Binder design review: the Sphingomonas NIPSNAP domain-containing protein

The target was a NIPSNAP domain-containing protein from Sphingomonas.

Target sequence: MAQAQTQTSAPAPALDPRTAVYELRIYYPAPGKLSALNARFREHTLKLFAKHGMHNVAYWNEQPTGEAPEGRVVYVLAYPSRQARDASWKAFGEDPEWRAVAASSEAAGKLVTKVDSVFMTLADYSPRITLPR

Starting minibinder sequence: VKFNKKEIKSQEEGDAFIEKIKNGEAKEAFEEYGLSEKDLDAFLAYLDWFLVESNEPVPMEEVEKQFDSFIAEAVAALQ

Computed backbone of the complex, before any changes:
């Protein structure tokens, strides 16, 4: 088990997709920083979100256009409640592991200049969503 | 550490605040605790991330907590 970091156990309680609170987040990369921002998500952020009970639903890169050659990063997290969301974000932000990642990844300047956030619940007509543990 | 400011209301205010304290209150505090300029730069990068992630005005009390927490961790790491 220690030699293989398998997902053989459920480290967090299962989240019911029908009652979860979802947060749509839109990250606006600083000029020239989209690749570094995606690398931080891939290499660090998703794991740290999961560590703190922030359920990764999906991540999208906005399709580039002639007017916007670098797109935004759009993603959705799920939580048991708004209160749980606030607690998870606080714990995540205070995590020394995340603090080190944030500091090192932005040593040459910020990666993100703006974040938009929209809280949502699953509409009753929506196809089923599978949430990671 | 205390800052004589009530809150940070915007990204522009956050950027100005960080630039102001880099050569003042934050630098002085880090020097007092025996922390390096590298430690200060790391904290300021983290604080910038923290302020961008906040979608609403950030009370200065919250910034002060982040400052104190970071300093405590950095001092402990000197052992």
């Amino acid at each position: 088990m220690a030699q293989a970091q398998t997902q053989t156990s459920a480290p967090a309680p299962a989240l019911d997709p029908r009652t979860a609170v979802y947060e749509l987040r839109i990250y606006y990369p600083a000029p020239g920083k989209l690749s570094a921002l995606n690398a931080r998500f891939r290499e660090h952020t998703l794991k740290l979100f999961a560590k703190h009970g922030m359920h990764n639903v999906a991540y999208w890169n906005e399709q580039p256009t002639g007017e916007a050659p670098e797109g935004r990063v759009v993603y959705v997290l799920a939580y048991p409640s708004r209160q749980a969301r606030d607690a998870s974000w606080k714990a995540f932000g205070e995590d020394p592991e995340w603090r080190a990642v944030a500091a090192s990844s932005e040593a040459a300047g910020k990666l993100v200049t703006k974040v938009d956030s929209v809280f949502m619940t699953l509409a009753d007509y929506s196809p089923r969503i599978t949430l990671p543990r | 550490v205390k800052f004589n400011k009530k809150e940070i209301k915007s990204q522009e205010e956050g950027d100005a605040f960080i630039e102001k304290i880099k050569n003042g209150e934050a630098k002085e505090a880090f020097e007092e605790y025996g922390l390096s300029e590298k430690d200060l730069d790391a904290f300021l990068a983290y604080l910038d991330w923290f302020l961008v992630e906040s979608n609403e005005p950030v009370p200065m009390e919250e910034v002060e907590k982040q400052f104190d927490s970071f300093i405590a961790e950095a001092v402990a790491a000197l052992q």

All structures and outcomes here were computed, and no affinity was measured.

The first step was N55V/E73I, and the predicted binding verdict was unfavorable against the starting baseline. In a binder loop, valine settled against target V115, D116 and S117, where asparagine had made only glancing contact. On helix 3, however, isoleucine gave up the glutamate's salt bridge to target R99 and its packing against P96. The lost charge pair may have outweighed the new contact, though the two replacements were not separated.

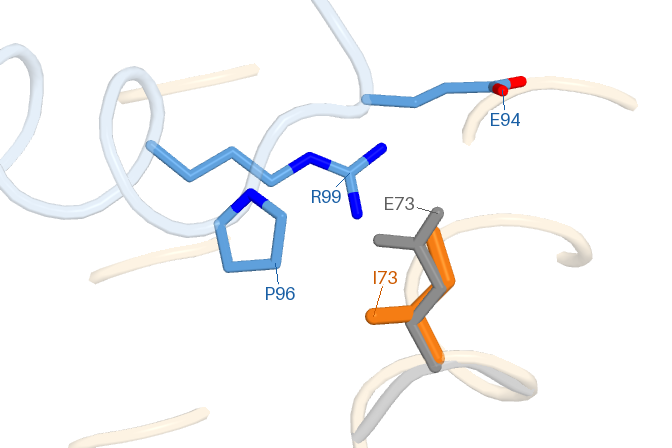
E73I near target E94, P96 and R99, with the old binder laid onto the new pose, the old side chain gray, the new one orange and target residues blue. Here and below, any dashes link polar atoms that lie close in one sampled model; some don't hold up in repeat predictions, and the text doesn't count them.

D48W/E73K on the binder sent predicted binding far below the baseline. No reliable complex emerged, so the new contacts were unknown. Binder D48 had paired with target K110, and binder E73 with target R99. A bulky indole and a reversed charge would support neither salt bridge, and either replacement could have been responsible.

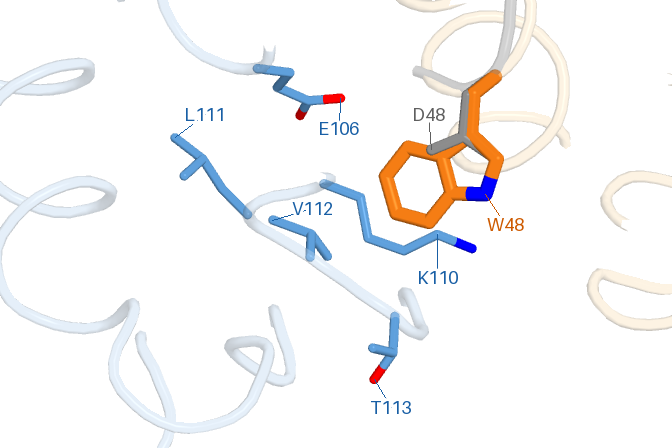
D48W near target E106, K110 and V112, with the variant laid onto the earlier pose.

The W49L/F70Y variant was predicted to bind less avidly than the baseline. The helix 2 tryptophan had lain across target F92, G93, W98 and A102. Leucine kept the last two and reached E106, but lost F92 and G93, and binder E53 lost its salt bridge to target R25. Position 70 only grazed target R99 with either ring. Minor contacts gained elsewhere did not compensate, and poorer filling of the aromatic patch seemed the likelier cause.

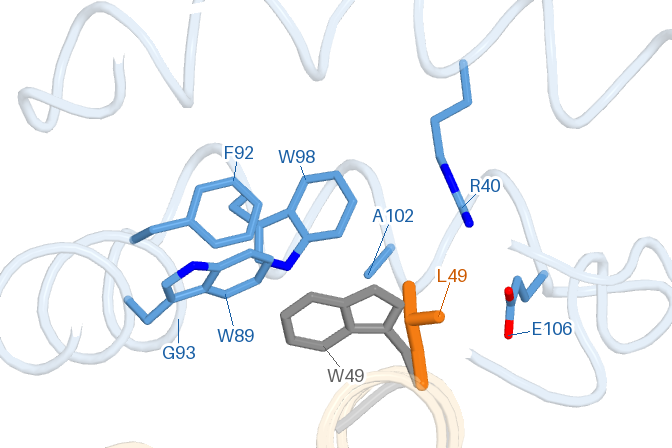
W49L among target W89, F92, G93, W98, A102 and E106.

Checked in silico, A45G looked like an upgrade, and it became the baseline. The alanine, on helix 2, had pressed against target A103 and E106, whereas glycine only brushed that surface. Binder Y46 gained contact with target A103, while binder D48 lost its salt bridge. Glycine usually costs helix stability, but removing the methyl group may have let the two helices sit more comfortably together.

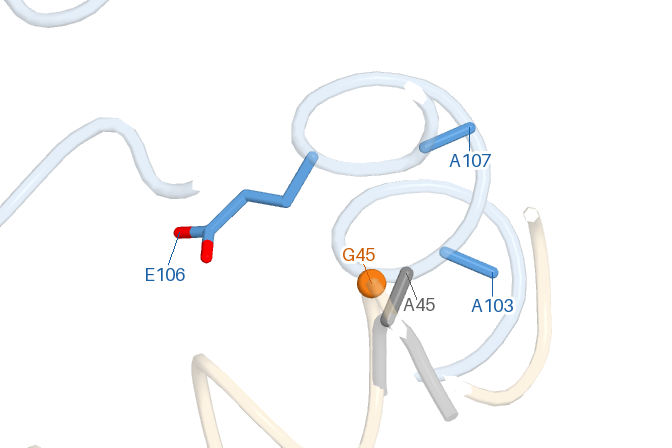
A45G opposite target A103, E106 and A107.

For E53S, the computed binding verdict was unfavorable. The glutamate, on helix 2, had formed a salt bridge with target R25, hydrogen-bonded to Y27 and rested against W89. Serine, short and uncharged, scarcely reached R25. Binder D48 regained its salt bridge, but apparently that could not make up for the lost network.

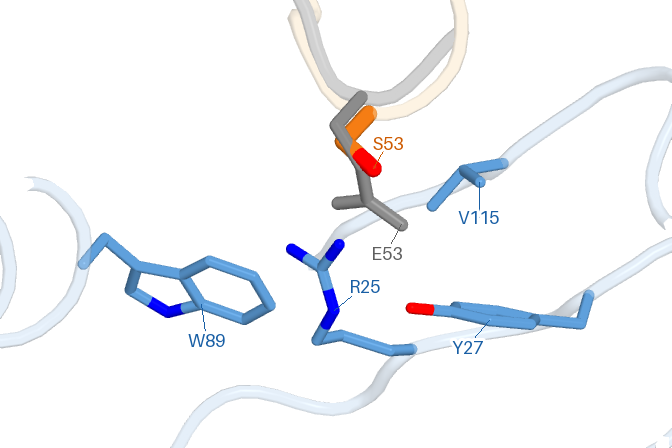
E53S facing target R25, Y27, W89 and V115.

With Y46R on the binder, predicted binding fell sharply, and no dependable pose was found. The helix 2 tyrosine had hydrogen-bonded to the backbone of target G93 while lying against R99 and A103. Arginine probably lost that shape match, and it would also have brought a positive charge close to target R99.

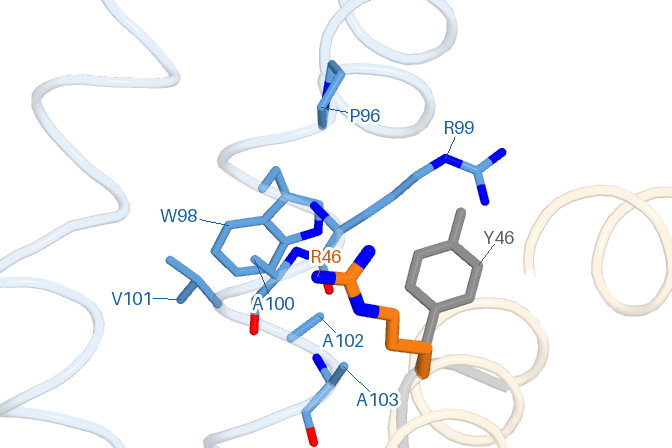
Y46R near target W98, R99, A102 and A103, with the variant laid onto the earlier pose.

The S69V variant was expected to bind more avidly than the baseline, and it was carried forward. This helix 3 serine had hydrogen-bonded to target R99 at the start, but hardly touched it in the baseline. Valine nestled against R99, plausibly using the nonpolar stretch of the arginine side chain.

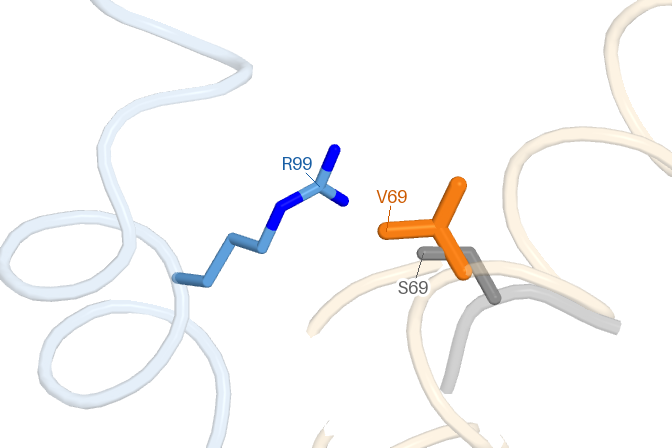
S69V beside target R99.

In silico, G45Y/E53A looked like a major downgrade, with no trustworthy pose. It put a large ring where glycine had faced the target helix, and removed the carboxylate that had engaged target R25 and Y27. Crowding and lost polar contacts were both plausible, but their shares could not be told apart.

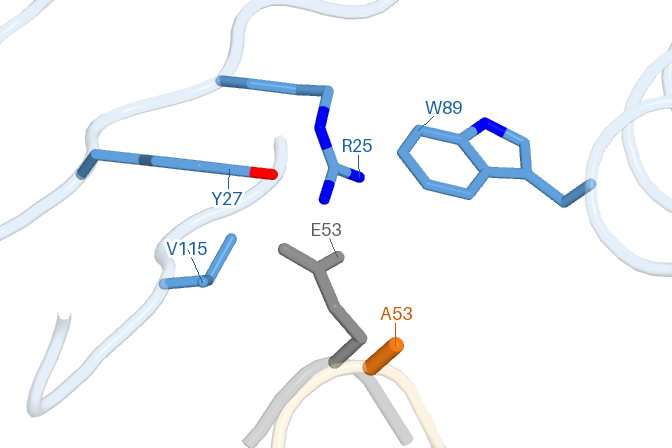
E53A near target R25, Y27 and W89, with the variant laid onto the earlier pose.

For A42L/Q66I, the predicted binding verdict was strongly favorable, and the pair joined the baseline. On helix 2, alanine had only skimmed target A103 and A107, whereas leucine lay against A103 and S104. On helix 3, isoleucine dropped the glutamine's hydrogen bond to target R99 and made no lasting target contact. Binder D41 also gained contact with target A107, and binder D48 paired with target K110 again. Better nonpolar coverage was an attractive explanation, but neither replacement was tested alone.

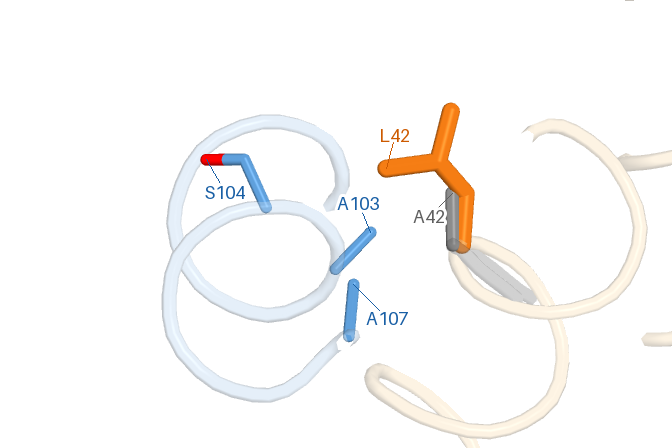
A42L alongside target A103, S104 and A107.

L42I on the binder took predicted binding well below the new baseline. Isoleucine kept target A103 but missed S104. Binder D41 and V69 lost their contacts with target A107 and R99, although binder W49 gained a backbone hydrogen bond with target E106. Since the two side chains are isomers, shape was the likely issue, with branching next to the backbone fitting poorly here.

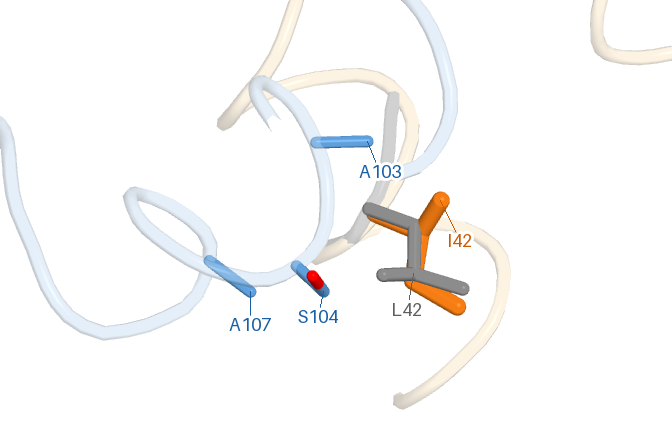
L42I alongside target A103, S104 and A107.

The E73D variant was predicted to bind far less avidly than the baseline. Aspartate kept the charge but no longer engaged target R99, and the salt bridge from binder D48 disappeared too. Being one methylene shorter, it apparently could not span the gap.

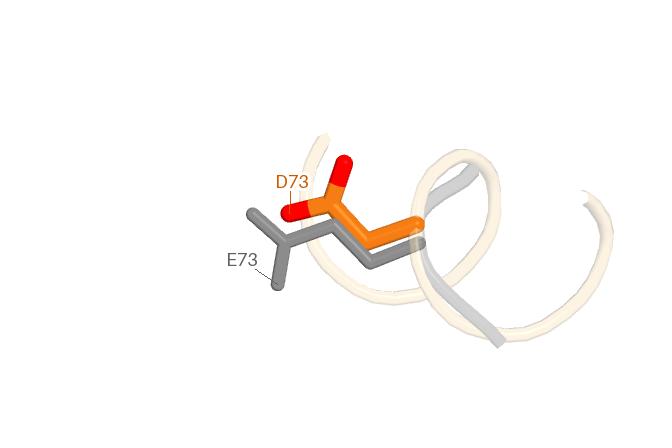
E73D, with the old binder laid onto the new pose and no target residue close enough to draw.

Modelled together, D15W/L42I looked like a large downgrade. On helix 1, tryptophan exchanged a salt bridge with target K110 for contact with T113. Isoleucine again missed target S104, while binder D48 and V69 lost their salt bridge and packing, respectively. L42I had already caused a large drop alone, so this step said little about position 15.

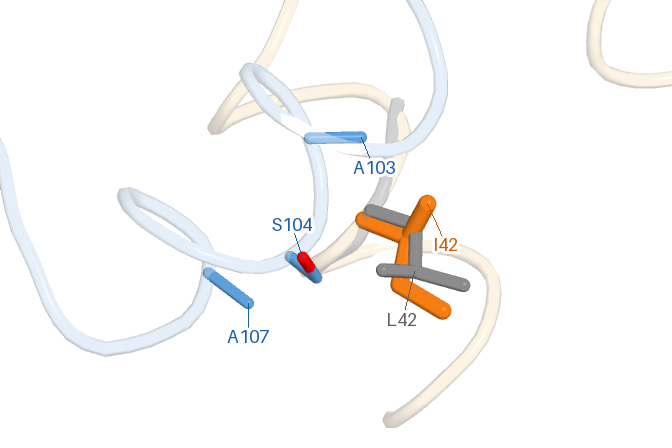
The L42I replacement of D15W/L42I, near target A103, S104 and A107.

For D41L/V52Q, the computed binding verdict was strongly unfavorable, and the binder could not be placed reliably. Both positions lay on helix 2, where D41 had touched target A107 and V52 had rested against target V112 and K114. A longer, polar glutamine may have suited that nonpolar contact poorly, but the leucine could equally have been at fault.

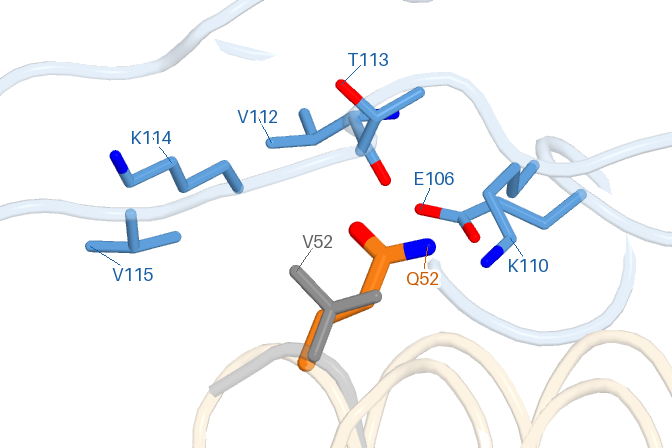
V52Q near target V112, T113 and K114, with the variant laid onto the earlier pose.

D48E on the binder left predicted binding about level, and the baseline kept aspartate. Glutamate still leaned against target K110 but formed no salt bridge. Together with the A45G result, this suggested that this particular salt bridge was dispensable.

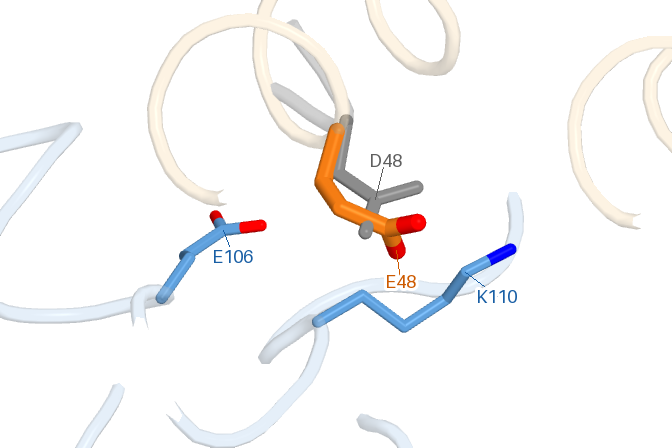
D48E beside target E106 and K110.

The D41F variant was expected to bind much less avidly than the baseline. Phenylalanine lost the aspartate's contact with target A107 and found no consistent partner. The loss of one contact did not readily explain so large a fall.

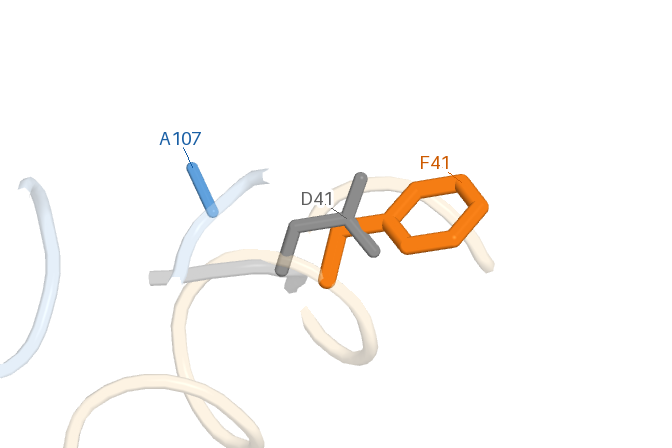
D41F near target A107.

Checked in silico, G45H looked like a steep downgrade. Histidine made more contact than glycine, lying against target A103, E106 and A107 and hydrogen-bonding to the E106 backbone. However, binder D41, L42 and Y46 lost their contacts with target A107, S104 and A103, respectively, and binder D48 sat near the like charge of target E106. The ring seemed to act as a wedge, consistent with glycine having outperformed alanine.

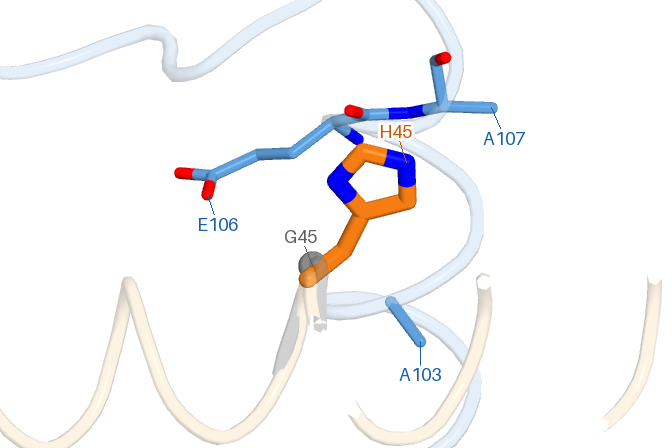
G45H against target A103, E106 and A107.

For L42M, the predicted binding verdict was neutral, and leucine stayed. Methionine preserved the contacts with target A103 and S104, and binder V52 additionally touched target K110. Like leucine, methionine has no branch next to the backbone, which may explain why it fitted where isoleucine had not.

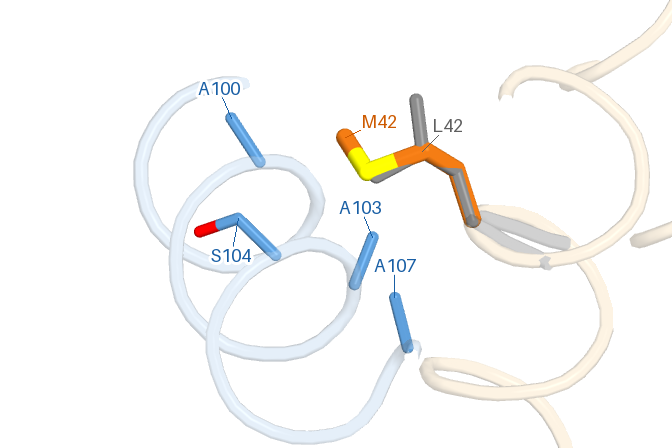
L42M near target A100, A103, S104 and A107.

The best design overall carried A42L/A45G/Q66I/S69V. It had a confidently modelled interface and was predicted to bind far better than the start.

Final sequence: VKFNKKEIKSQEEGDAFIEKIKNGEAKEAFEEYGLSEKDLDLFLGYLDWFLVESNEPVPMEEVEKIFDVFIAEAVAALQ

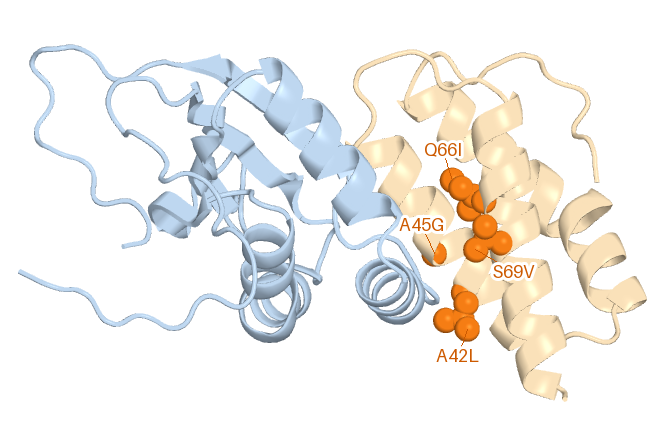
The final complex, with the target pale blue, the binder pale orange and side chains that differ from the start as orange spheres.

The predictions favored a binder whose helix 2 fitted closely against the target, with leucine or methionine at 42 covering target A103 and S104, glycine at 45, and tyrosine at 46 reaching target G93 and R99. They favored glutamate at 53 for target R25 and Y27, and on helix 3, valine at 69 and glutamate at 73 for target R99. Position 48 accepted either acid, while 41 did better with aspartate than phenylalanine. Support was less direct for W49 on the target's aromatic patch, V52 against target V112 and K114, D15 paired with target K110, and I66, since none was varied alone. The computed results argued against bulk at 45, isoleucine at 42, arginine at 46, and shortening or neutralizing the glutamates at 53 and 73.